# Mutational analysis of a nanobody against a stress-response A/B barrel protein

The target is a bacterial stress-response A/B barrel domain-containing protein.

Target sequence: MFSHVVIFWTDPTNPKSADLLIEGAKKYLVPIPGVKMFHIGKMVGSHRPVVDQTYQVALNLVFENKQQQDDYQVHPLHVEFVEKVFKPNCKKVVVYDFA

Starting nanobody, numbered sequentially along the chain: EVQLLESGGGEVQPGGSLRLSCAASGFTVSDNFMSWYRQAPGKQREWVSTILPDGTTHYAESVKGRFTISRDNAKNTLYLQMSSLRAEDTAVYYCAAKVEGRSGGYYREYWGQGTLVTVKP

The predicted pose of the binder on its target:
Amino acid sequence: MFSHVVIFWTDPTNPKSADLLIEGAKKYLVPIPGVKMFHIGKMVGSHRPVVDQTYQVALNLVFENKQQQDDYQVHPLHVEFVEKVFKPNCKKVVVYDFA
Amino acid sequence: EVQLLESGGGEVQPGGSLRLSCAASGFTVSDNFMSWYRQAPGKQREWVSTILPDGTTHYAESVKGRFTISRDNAKNTLYLQMSSLRAEDTAVYYCAAKVEGRSGGYYREYWGQGTLVTVKP
């Protein structure tokens, strides 16, 4: 199992940027071969200080192995997501990979 | 309960045709991402084709022009029309679905049991 967690800070000048990111991620990323589990959602607030609440959208992907994640990153649909969805709507991204 | 049941496999001569079916229950085929995969003996499972909710289709290069993915929304059934079959198309063919959960934003992959296609030498 290989987990790929992506935290997005969306464009604050466009109030629709988080929704457009979620919509685009579903359209382009879910159909990519090798994605066993896909979960995308908006930040959920908490009173706990340890909970980071500065981002807008999180994406959690599970692959069978690292090779499947590597293949995902070069897939044409992933390239379309980056160009058509990520770049227009996001200002910052952080990735956490673990197995 | 999500279930996928493939059928339509069998033996065929080179150059022949088969149509595979995948009857789905527990979710709506047209609302989700539907795919065909195949696994030849001793090989890794490989992706064959996908149809998106909006009807857009994608194919692996090895099957383009020979295979057509489609669906019948009234029957909640996915199809793979295979033509110009070759010996290297011999494999167990699997139906797979990426199904969105009730609250949205969550997708999980489900698999059928597979149907064997044998293209005789």
């Amino acid at each position: 199992m290989f987990s790929h967690v992506v935290i997005f800070w969306t464009d604050p000048t466009n109030p629709k940027s988080a929704d457009l990111l979620i919509e685009g991620a579903k359209k382009y990323l879910v159909p990519i071969p090798g994605v066993k589990m896909f979960h995308i959602g908006k930040m959920v607030g908490s009173h706990r200080p340890v909970v980071d609440q500065t981002y807008q959208v999180a994406l959690n992907l599970v692959f069978e192995n690292k090779q499947q994640q590597d293949d995902y990153q070069v897939h044409p649909l992933h390239v379309e997501f980056v160009e058509k969805v990520f770049k227009p709507n996001c200002k910052k991204v952080v990735v956490y990979d673990f197995a | 309960e999500v279930q996928l049941l493939e059928s339509g496999g069998g033996e065929v001569q080179p150059g022949g045709s088969l149509r595979l079916s995948c009857a789905a229950s527990g979710f709506t085929v047209s609302d989700n991402f539907m795919s065909w995969y195949r696994q030849a003996p001793g090989k890794q499972r490989e992706w064959v084709s996908t149809i998106l909710p909006d009807g857009t289709t994608h194919y692996a290069e090895s099957v383009k022009g020979r295979f057509t993915i489609s669906r019948d929304n009234a029957k909640n059934t996915l199809y793979l029309q295979m033509s110009s079959l070759r010996a290297e198309d011999t494999a167990v063919y699997y139906c797979a679905a990426k199904v969105e959960g009730r609250s949205g934003g969550y997708y999980r992959e489900y698999w059928g049991q597979g149907t064997l296609v044998t293209v005789k030498p």

All structures and binding effects here are model predictions, and experiments might show otherwise.

(1) The Phe33Asp/Arg108Gln mutant loses much predicted binding strength against the starting design, which remains the parent, meaning the best design so far. In the parent, CDR1 Phe33 rests on target Val30 and Pro31, while CDR3 Arg108 only grazes target Lys36. The mutant cannot be placed reliably on the target. A carboxylate facing a nonpolar patch is a likely cause, although the two mutations are not separated.

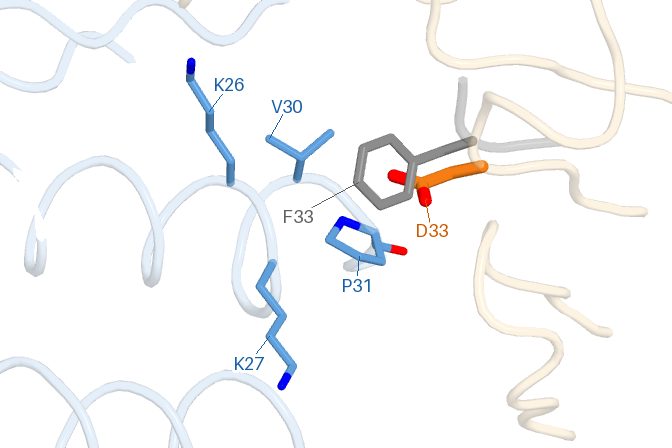
Phe33Asp beside target Lys26, Lys27, Val30 and Pro31, with the old side chain gray, the new one orange and target residues blue. Throughout, dashed lines are the polar contacts of just the one model drawn; the text follows the consensus of the predictions, so the two can differ.

(2) Once His58Tyr/Tyr107Glu is introduced, the binder is predicted to bind far more loosely, with no dependable pose. CDR2 His58 has only marginal contact with target Leu77, but CDR3 Tyr107 lies against target Lys26, Val30 and Phe38 and pairs with the Phe38 backbone through hydrogen bonding. Glutamate probably suits this largely hydrophobic site poorly.

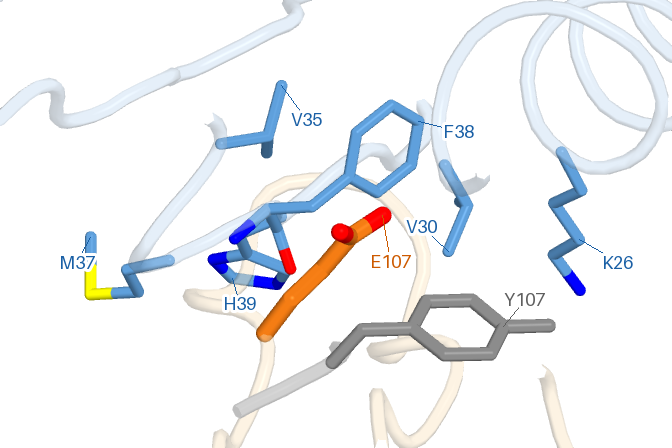
Tyr107Glu, laid onto the parent's pose, near target Lys26, Val30 and Phe38.

(3) Here Tyr106Thr/Glu109Tyr is examined, and predicted binding is greatly diminished. In the parent's CDR3, Tyr106 covers target Met37 and His39, and Glu109 contacts target Lys36 and pairs with its backbone. The mutant's placement is uncertain, and either mutation could disturb the fit of the loop along this target strand.

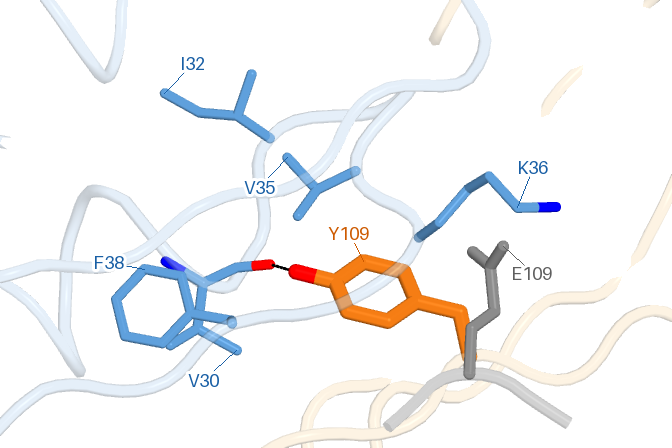
Glu109Tyr near target Val35, Lys36 and Phe38.

(4) The modelled interaction of the Lys98Tyr/Glu109Tyr mutant is far weaker than the parent's, and no reliable pose emerges. CDR3 Lys98 normally touches target Val30 and Val35 and hydrogen bonds to the backbone of Val30 and Ile32. Tyrosine cannot reproduce an ammonium group's bonding to several carbonyls, which may explain the loss, though Glu109Tyr could contribute.

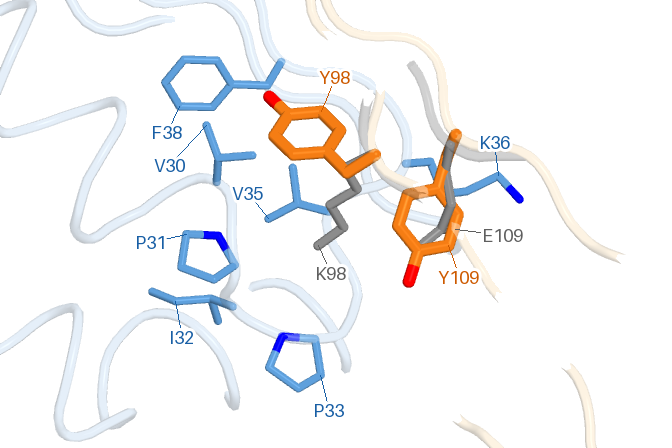
Lys98Tyr/Glu109Tyr, laid onto the parent's pose, with target Val30, Ile32, Val35 and Lys36.

(5) With Gly105Asn/Tyr107Trp in place, the binder is expected to bind more loosely. Its Asn105 keeps the backbone pairing with target Ile40 and adds packing and a hydrogen bond to His39, while its Trp107 retains the tyrosine's contacts. Binder Glu109 also gains a bond to the target Gly34 backbone. However, binder Glu100 loses its salt bridge to target Lys26, and binder Tyr106 leaves target Met37, losses that may outweigh the gains.

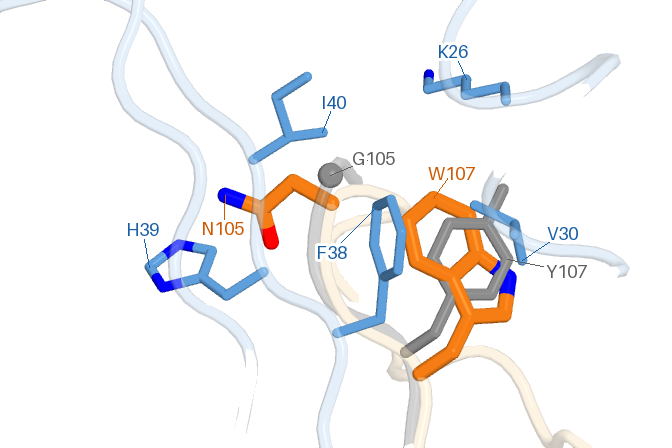
Gly105Asn/Tyr107Trp with target Lys26, Val30, Phe38, His39 and Ile40.

(6) Tyr107Met is examined alone. It enhances predicted binding, and this mutant becomes the parent. Met107 lies on target Val30 and Lys36, and its backbone partner moves from Phe38 to Lys36 as the pose shifts. In the binder's framework, Tyr37 gains a hydrogen bond to target His75, and Trp47 exchanges target Pro33 for Pro76 and Leu77. Binder Leu52 leaves target Pro31, and binder Lys98 stops packing against target Val35. The benefit may come from the new pose as much as from methionine itself.

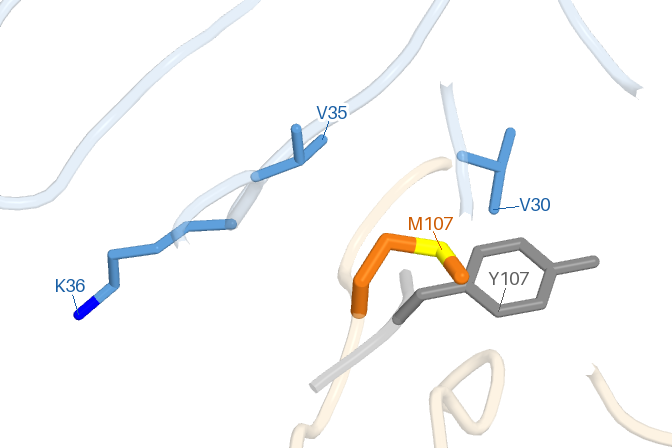
Tyr107Met with target Val30, Val35 and Lys36, the old binder laid onto the new pose.

(7) The Phe33Leu mutant loses much of the parent's predicted binding strength and has no well-defined pose. In the current parent, Phe33 spans target Lys27, Val30 and Pro31. Leucine is also nonpolar, so this single mutation suggests that the site needs the size or flat face of the ring.

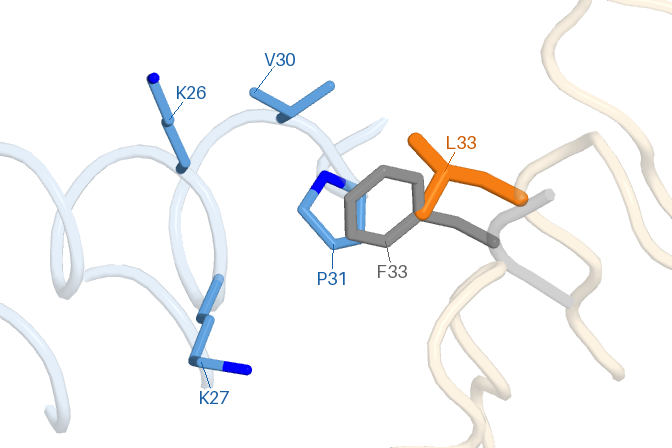
Phe33Leu beside target Lys27, Val30 and Pro31.

(8) Once Leu52Glu/Tyr106Ala is made, modelled binding is far looser and the binder's position is unresolved. In the parent, CDR2 Leu52 leans on target Lys27 and CDR3 Tyr106 on target Met37. Both mutations remove nonpolar surface, and any attraction between the new glutamate and target Lys27 apparently fails to compensate.

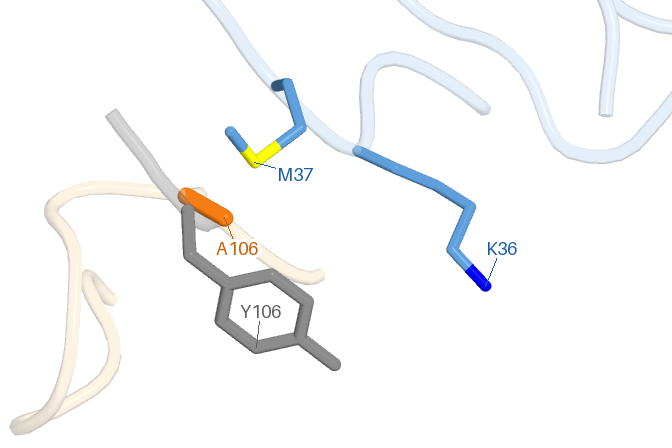
Tyr106Ala, laid onto the parent's pose, beside target Lys36 and Met37.

(9) Here Met107Tyr/Glu109Gln is tested, and computed binding is diminished. The binder slides back toward its starting pose, with Tyr107 pairing with the target Phe38 backbone. Gln109 pairs with target Lys36, whereas Glu109 contacts target Pro33 and bonds to the Gly34 backbone. Framework contacts with target His75 and Pro76 disappear, plausibly costing more than the restored contacts return.

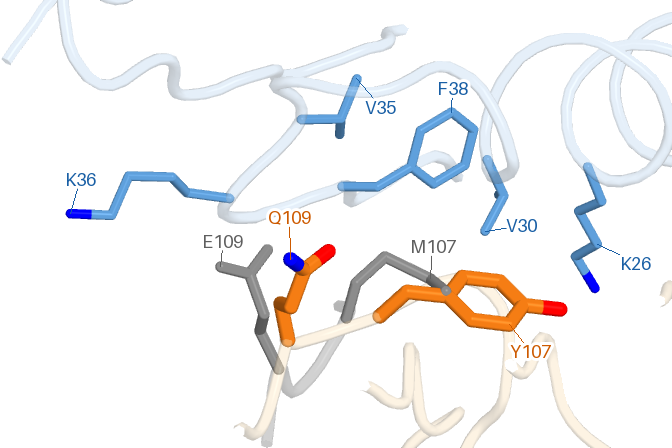
Met107Tyr/Glu109Gln with target Lys26, Val30, Lys36 and Phe38, the old binder laid onto the new pose.

(10) The predicted interaction of the Thr50Tyr/Lys98Phe mutant is much weaker than the parent's, with no trustworthy pose. CDR2 Thr50 sits against target Pro31, and CDR3 Lys98 contacts target Val30 and Pro31 while bonding to the Ile32 backbone. The new rings may crowd this area, and a phenylalanine side chain cannot supply that hydrogen bond.

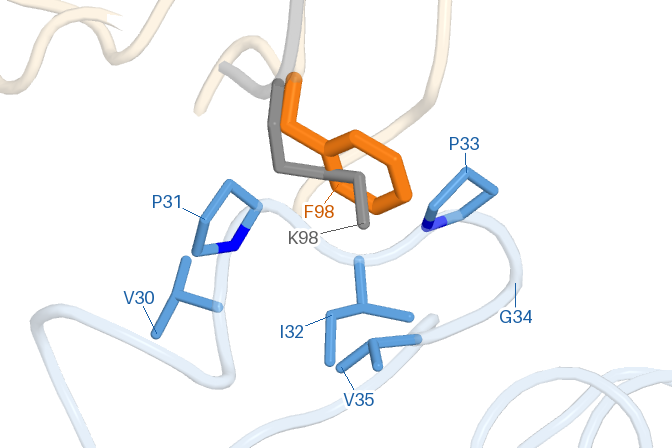
Lys98Phe, laid onto the parent's pose, near target Val30, Pro31 and Ile32.

(11) With Thr50Ala/Gly104Leu, the binder is predicted to hold the target far more loosely. Ala50 gives up the contact with target Pro31, and Leu104 finds no lasting partner where glycine brushes target Met37. These small changes do not readily explain so large a loss, though replacing glycine might strain CDR3.

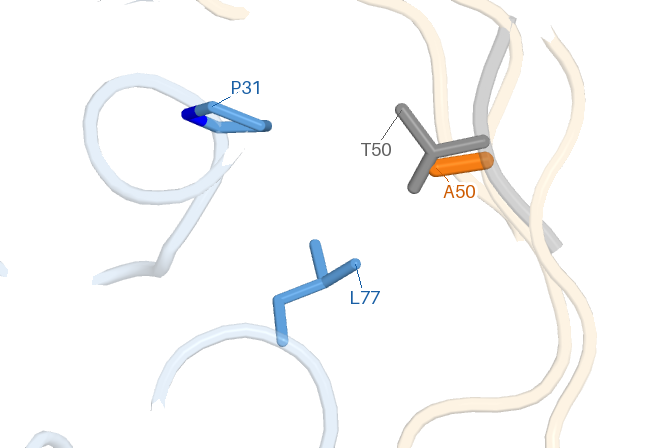
Thr50Ala with target Pro31 and Leu77.

(12) Thr50Phe is examined by itself and sharply diminishes predicted binding. Threonine fits against target Pro31, whereas the mutant has no reliable placement. The simplest inference is that this position lacks room for an aromatic ring, consistent with the earlier mutant containing Thr50Tyr.

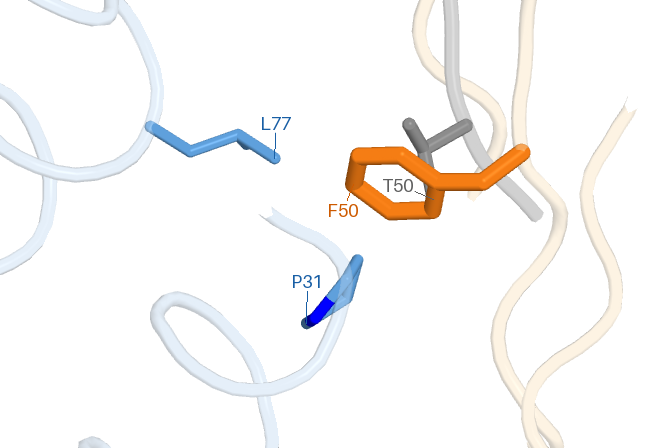
Thr50Phe with target Pro31 and Leu77.

(13) The Met107Phe mutant loses computed binding strength against the parent. Like the original tyrosine, Phe107 lies on target Lys26, Val30 and Phe38 and pairs with the Phe38 backbone. The pose shifts, restoring the salt bridge from binder Glu100 to target Lys26 but breaking framework contacts with target His75 and Pro76. In this parent, a ring at 107 appears to favor the starting arrangement.

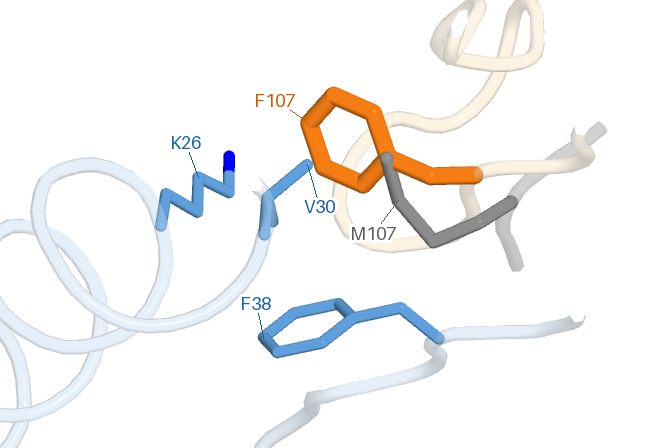
Met107Phe with target Lys26, Val30 and Phe38, the old binder laid onto the new pose.

(14) Once Tyr106Glu/Glu109Tyr is introduced, binding is expected to loosen. Glu106 only skims target Lys36 and loses the tyrosine's contact with Met37. Tyr109 stays on target Pro33 but no longer bonds to Gly34, and binder Gly105 loses its backbone pairing with target Phe38. CDR3 seems less securely attached, although neither mutation can be singled out.

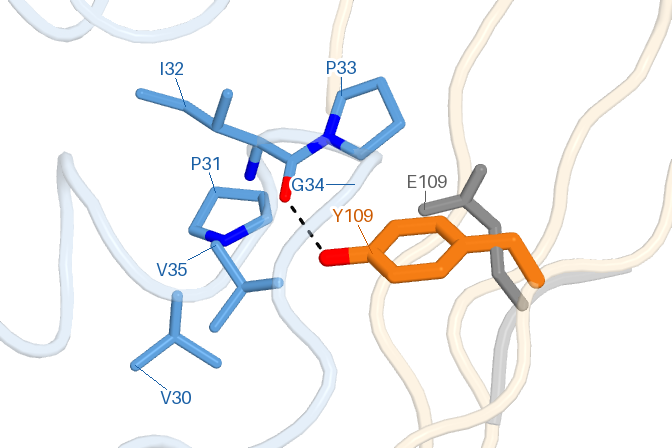
Glu109Tyr near target Pro33, Gly34 and Val35.

(15) Here Glu100Arg/Gly105Tyr is examined. Predicted binding is enhanced, and both mutations are carried forward. Tyr105 keeps the backbone pairing with target Phe38 and adds packing against His39, while neither glutamate nor arginine at binder position 100 has a persistent target contact. The added ring is the visible explanation, but an effect of the charge reversal cannot be excluded.

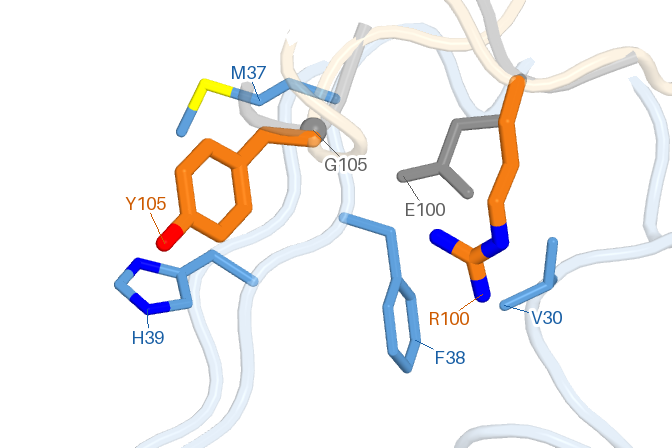
Glu100Arg/Gly105Tyr with target Met37, Phe38 and His39.

(16) The modelled interaction of the Glu109Phe mutant is weaker than the parent's. Phe109 still touches target Pro33 but loses the hydrogen bond to the Gly34 backbone. Binder Lys98 no longer packs against target Val30 and Pro31, binder Tyr105 loses its pairing with target Phe38, and binder Lys64 approaches the like-charged target Lys84. Binder Tyr106 does gain contact with target Lys36, but the wider losses suggest that the polar side chain at 109 helps position the loop.

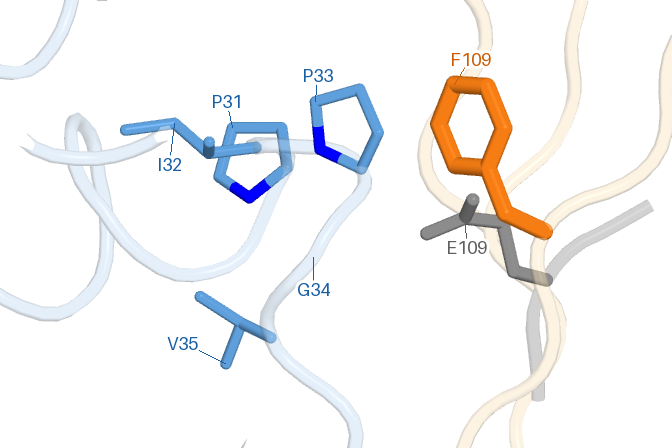
Glu109Phe beside target Ile32, Pro33 and Gly34.

(17) With Lys98Tyr/Tyr105Leu in place, predicted binding is far looser and no pose is dependable. In the parent, Lys98 bonds to the backbone of target Val30, Ile32 and Val35, and Tyr105 rests on target His39. Each aromatic replacement of Lys98 accompanies a large loss, which points to these bonds as important, though a second mutation is always present.

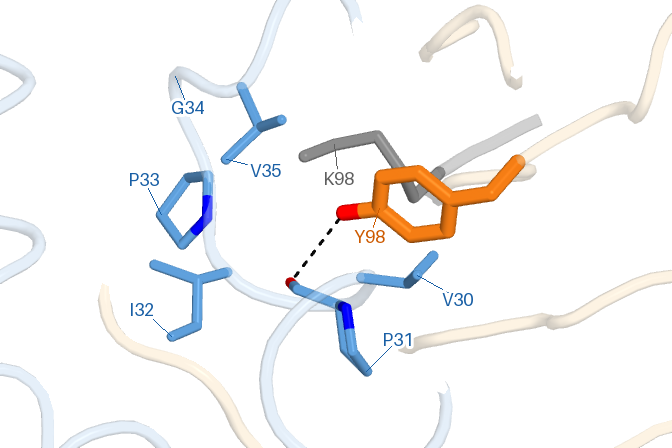
Lys98Tyr with target Val30, Pro31, Ile32 and Val35.

(18) Tyr105Asn/Met107Trp is tested and greatly diminishes computed binding. Asn105 makes only glancing contact with target Phe38 and His39. Trp107 reaches target Lys26, Val30 and Phe38, but neither new residue keeps its backbone pairing, and binder Lys98 loses its bond to target Val35. The bulky indole may displace the loop, with loss of the ring at 105 possibly adding to the effect.

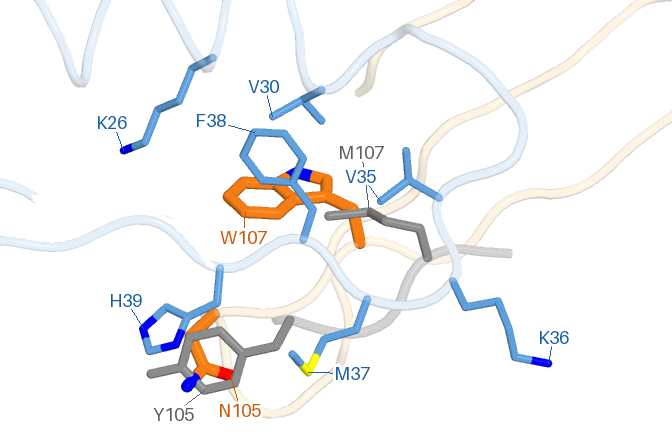
Tyr105Asn/Met107Trp with target Lys26, Val30, Phe38 and His39.

(19) The Met107Tyr/Glu109Asp mutant gains predicted binding strength over the parent and replaces it. Tyr107 contacts target Val30 and Phe38 while keeping methionine's backbone pairing with Lys36. Asp109 preserves the contact with target Pro33 and the bond to Gly34. Unlike in Met107Tyr/Glu109Gln, the ring is accommodated without a return to the starting pose. The shorter carboxylate at 109, or the Tyr105 now present, may allow this, but no mutant isolates the cause.

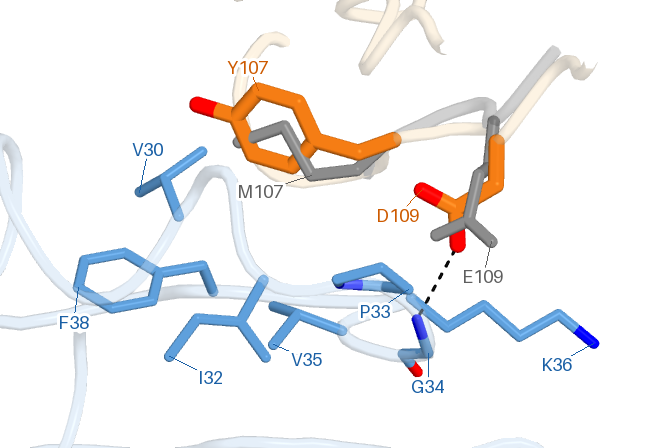
Met107Tyr/Glu109Asp with target Val30, Pro33, Gly34, Lys36 and Phe38.

This last mutant is the best design overall. It differs from the start by Glu100Arg/Gly105Tyr/Glu109Asp, has a confidently modelled interface and is predicted to bind far better.

Final sequence: EVQLLESGGGEVQPGGSLRLSCAASGFTVSDNFMSWYRQAPGKQREWVSTILPDGTTHYAESVKGRFTISRDNAKNTLYLQMSSLRAEDTAVYYCAAKVRGRSGYYYRDYWGQGTLVTVKP

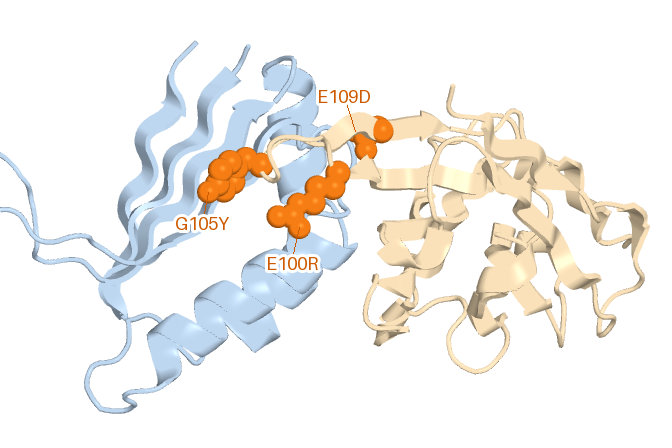
The final complex, with the target pale blue, the binder pale orange and side chains that differ from the start as orange spheres.

The predictions favor a binder whose CDR3 runs along the target strand from Lys36 to His39, with binder position 105 paired to target Phe38 and position 107 to target Lys36. Tyrosines at binder positions 105 and 106 cover target His39 and Met37, respectively. Position 107 suits a largely hydrophobic side chain against target Val30, either methionine or, where the pairing is preserved, tyrosine. The target backbone from Val30 to Val35 is best met by lysine at binder position 98 and aspartate or glutamate at 109.

Around target Pro31, the models prefer phenylalanine at binder position 33 and a compact threonine at 50. In the favored pose, framework Tyr37 and Trp47 engage the target's His75 to Leu77 segment, and framework Tyr37 and Trp111 rest on target Pro33. CDR2 adds Leu52 packing and an Asp54 salt bridge at target Lys27, and its His58 meets target Tyr28 and Leu77, although these supporting contacts are not tested individually.

Single mutations argue against leucine at binder position 33 and phenylalanine at 50, 107 or 109. Less directly, double mutants argue against aromatic residues at 98, tryptophan at 107 and acidic replacements at the packing positions 33, 52, 106 and 107. Above all, the predictions favor side chains that add contact while preserving both the backbone pairing and the framework's reach to the target.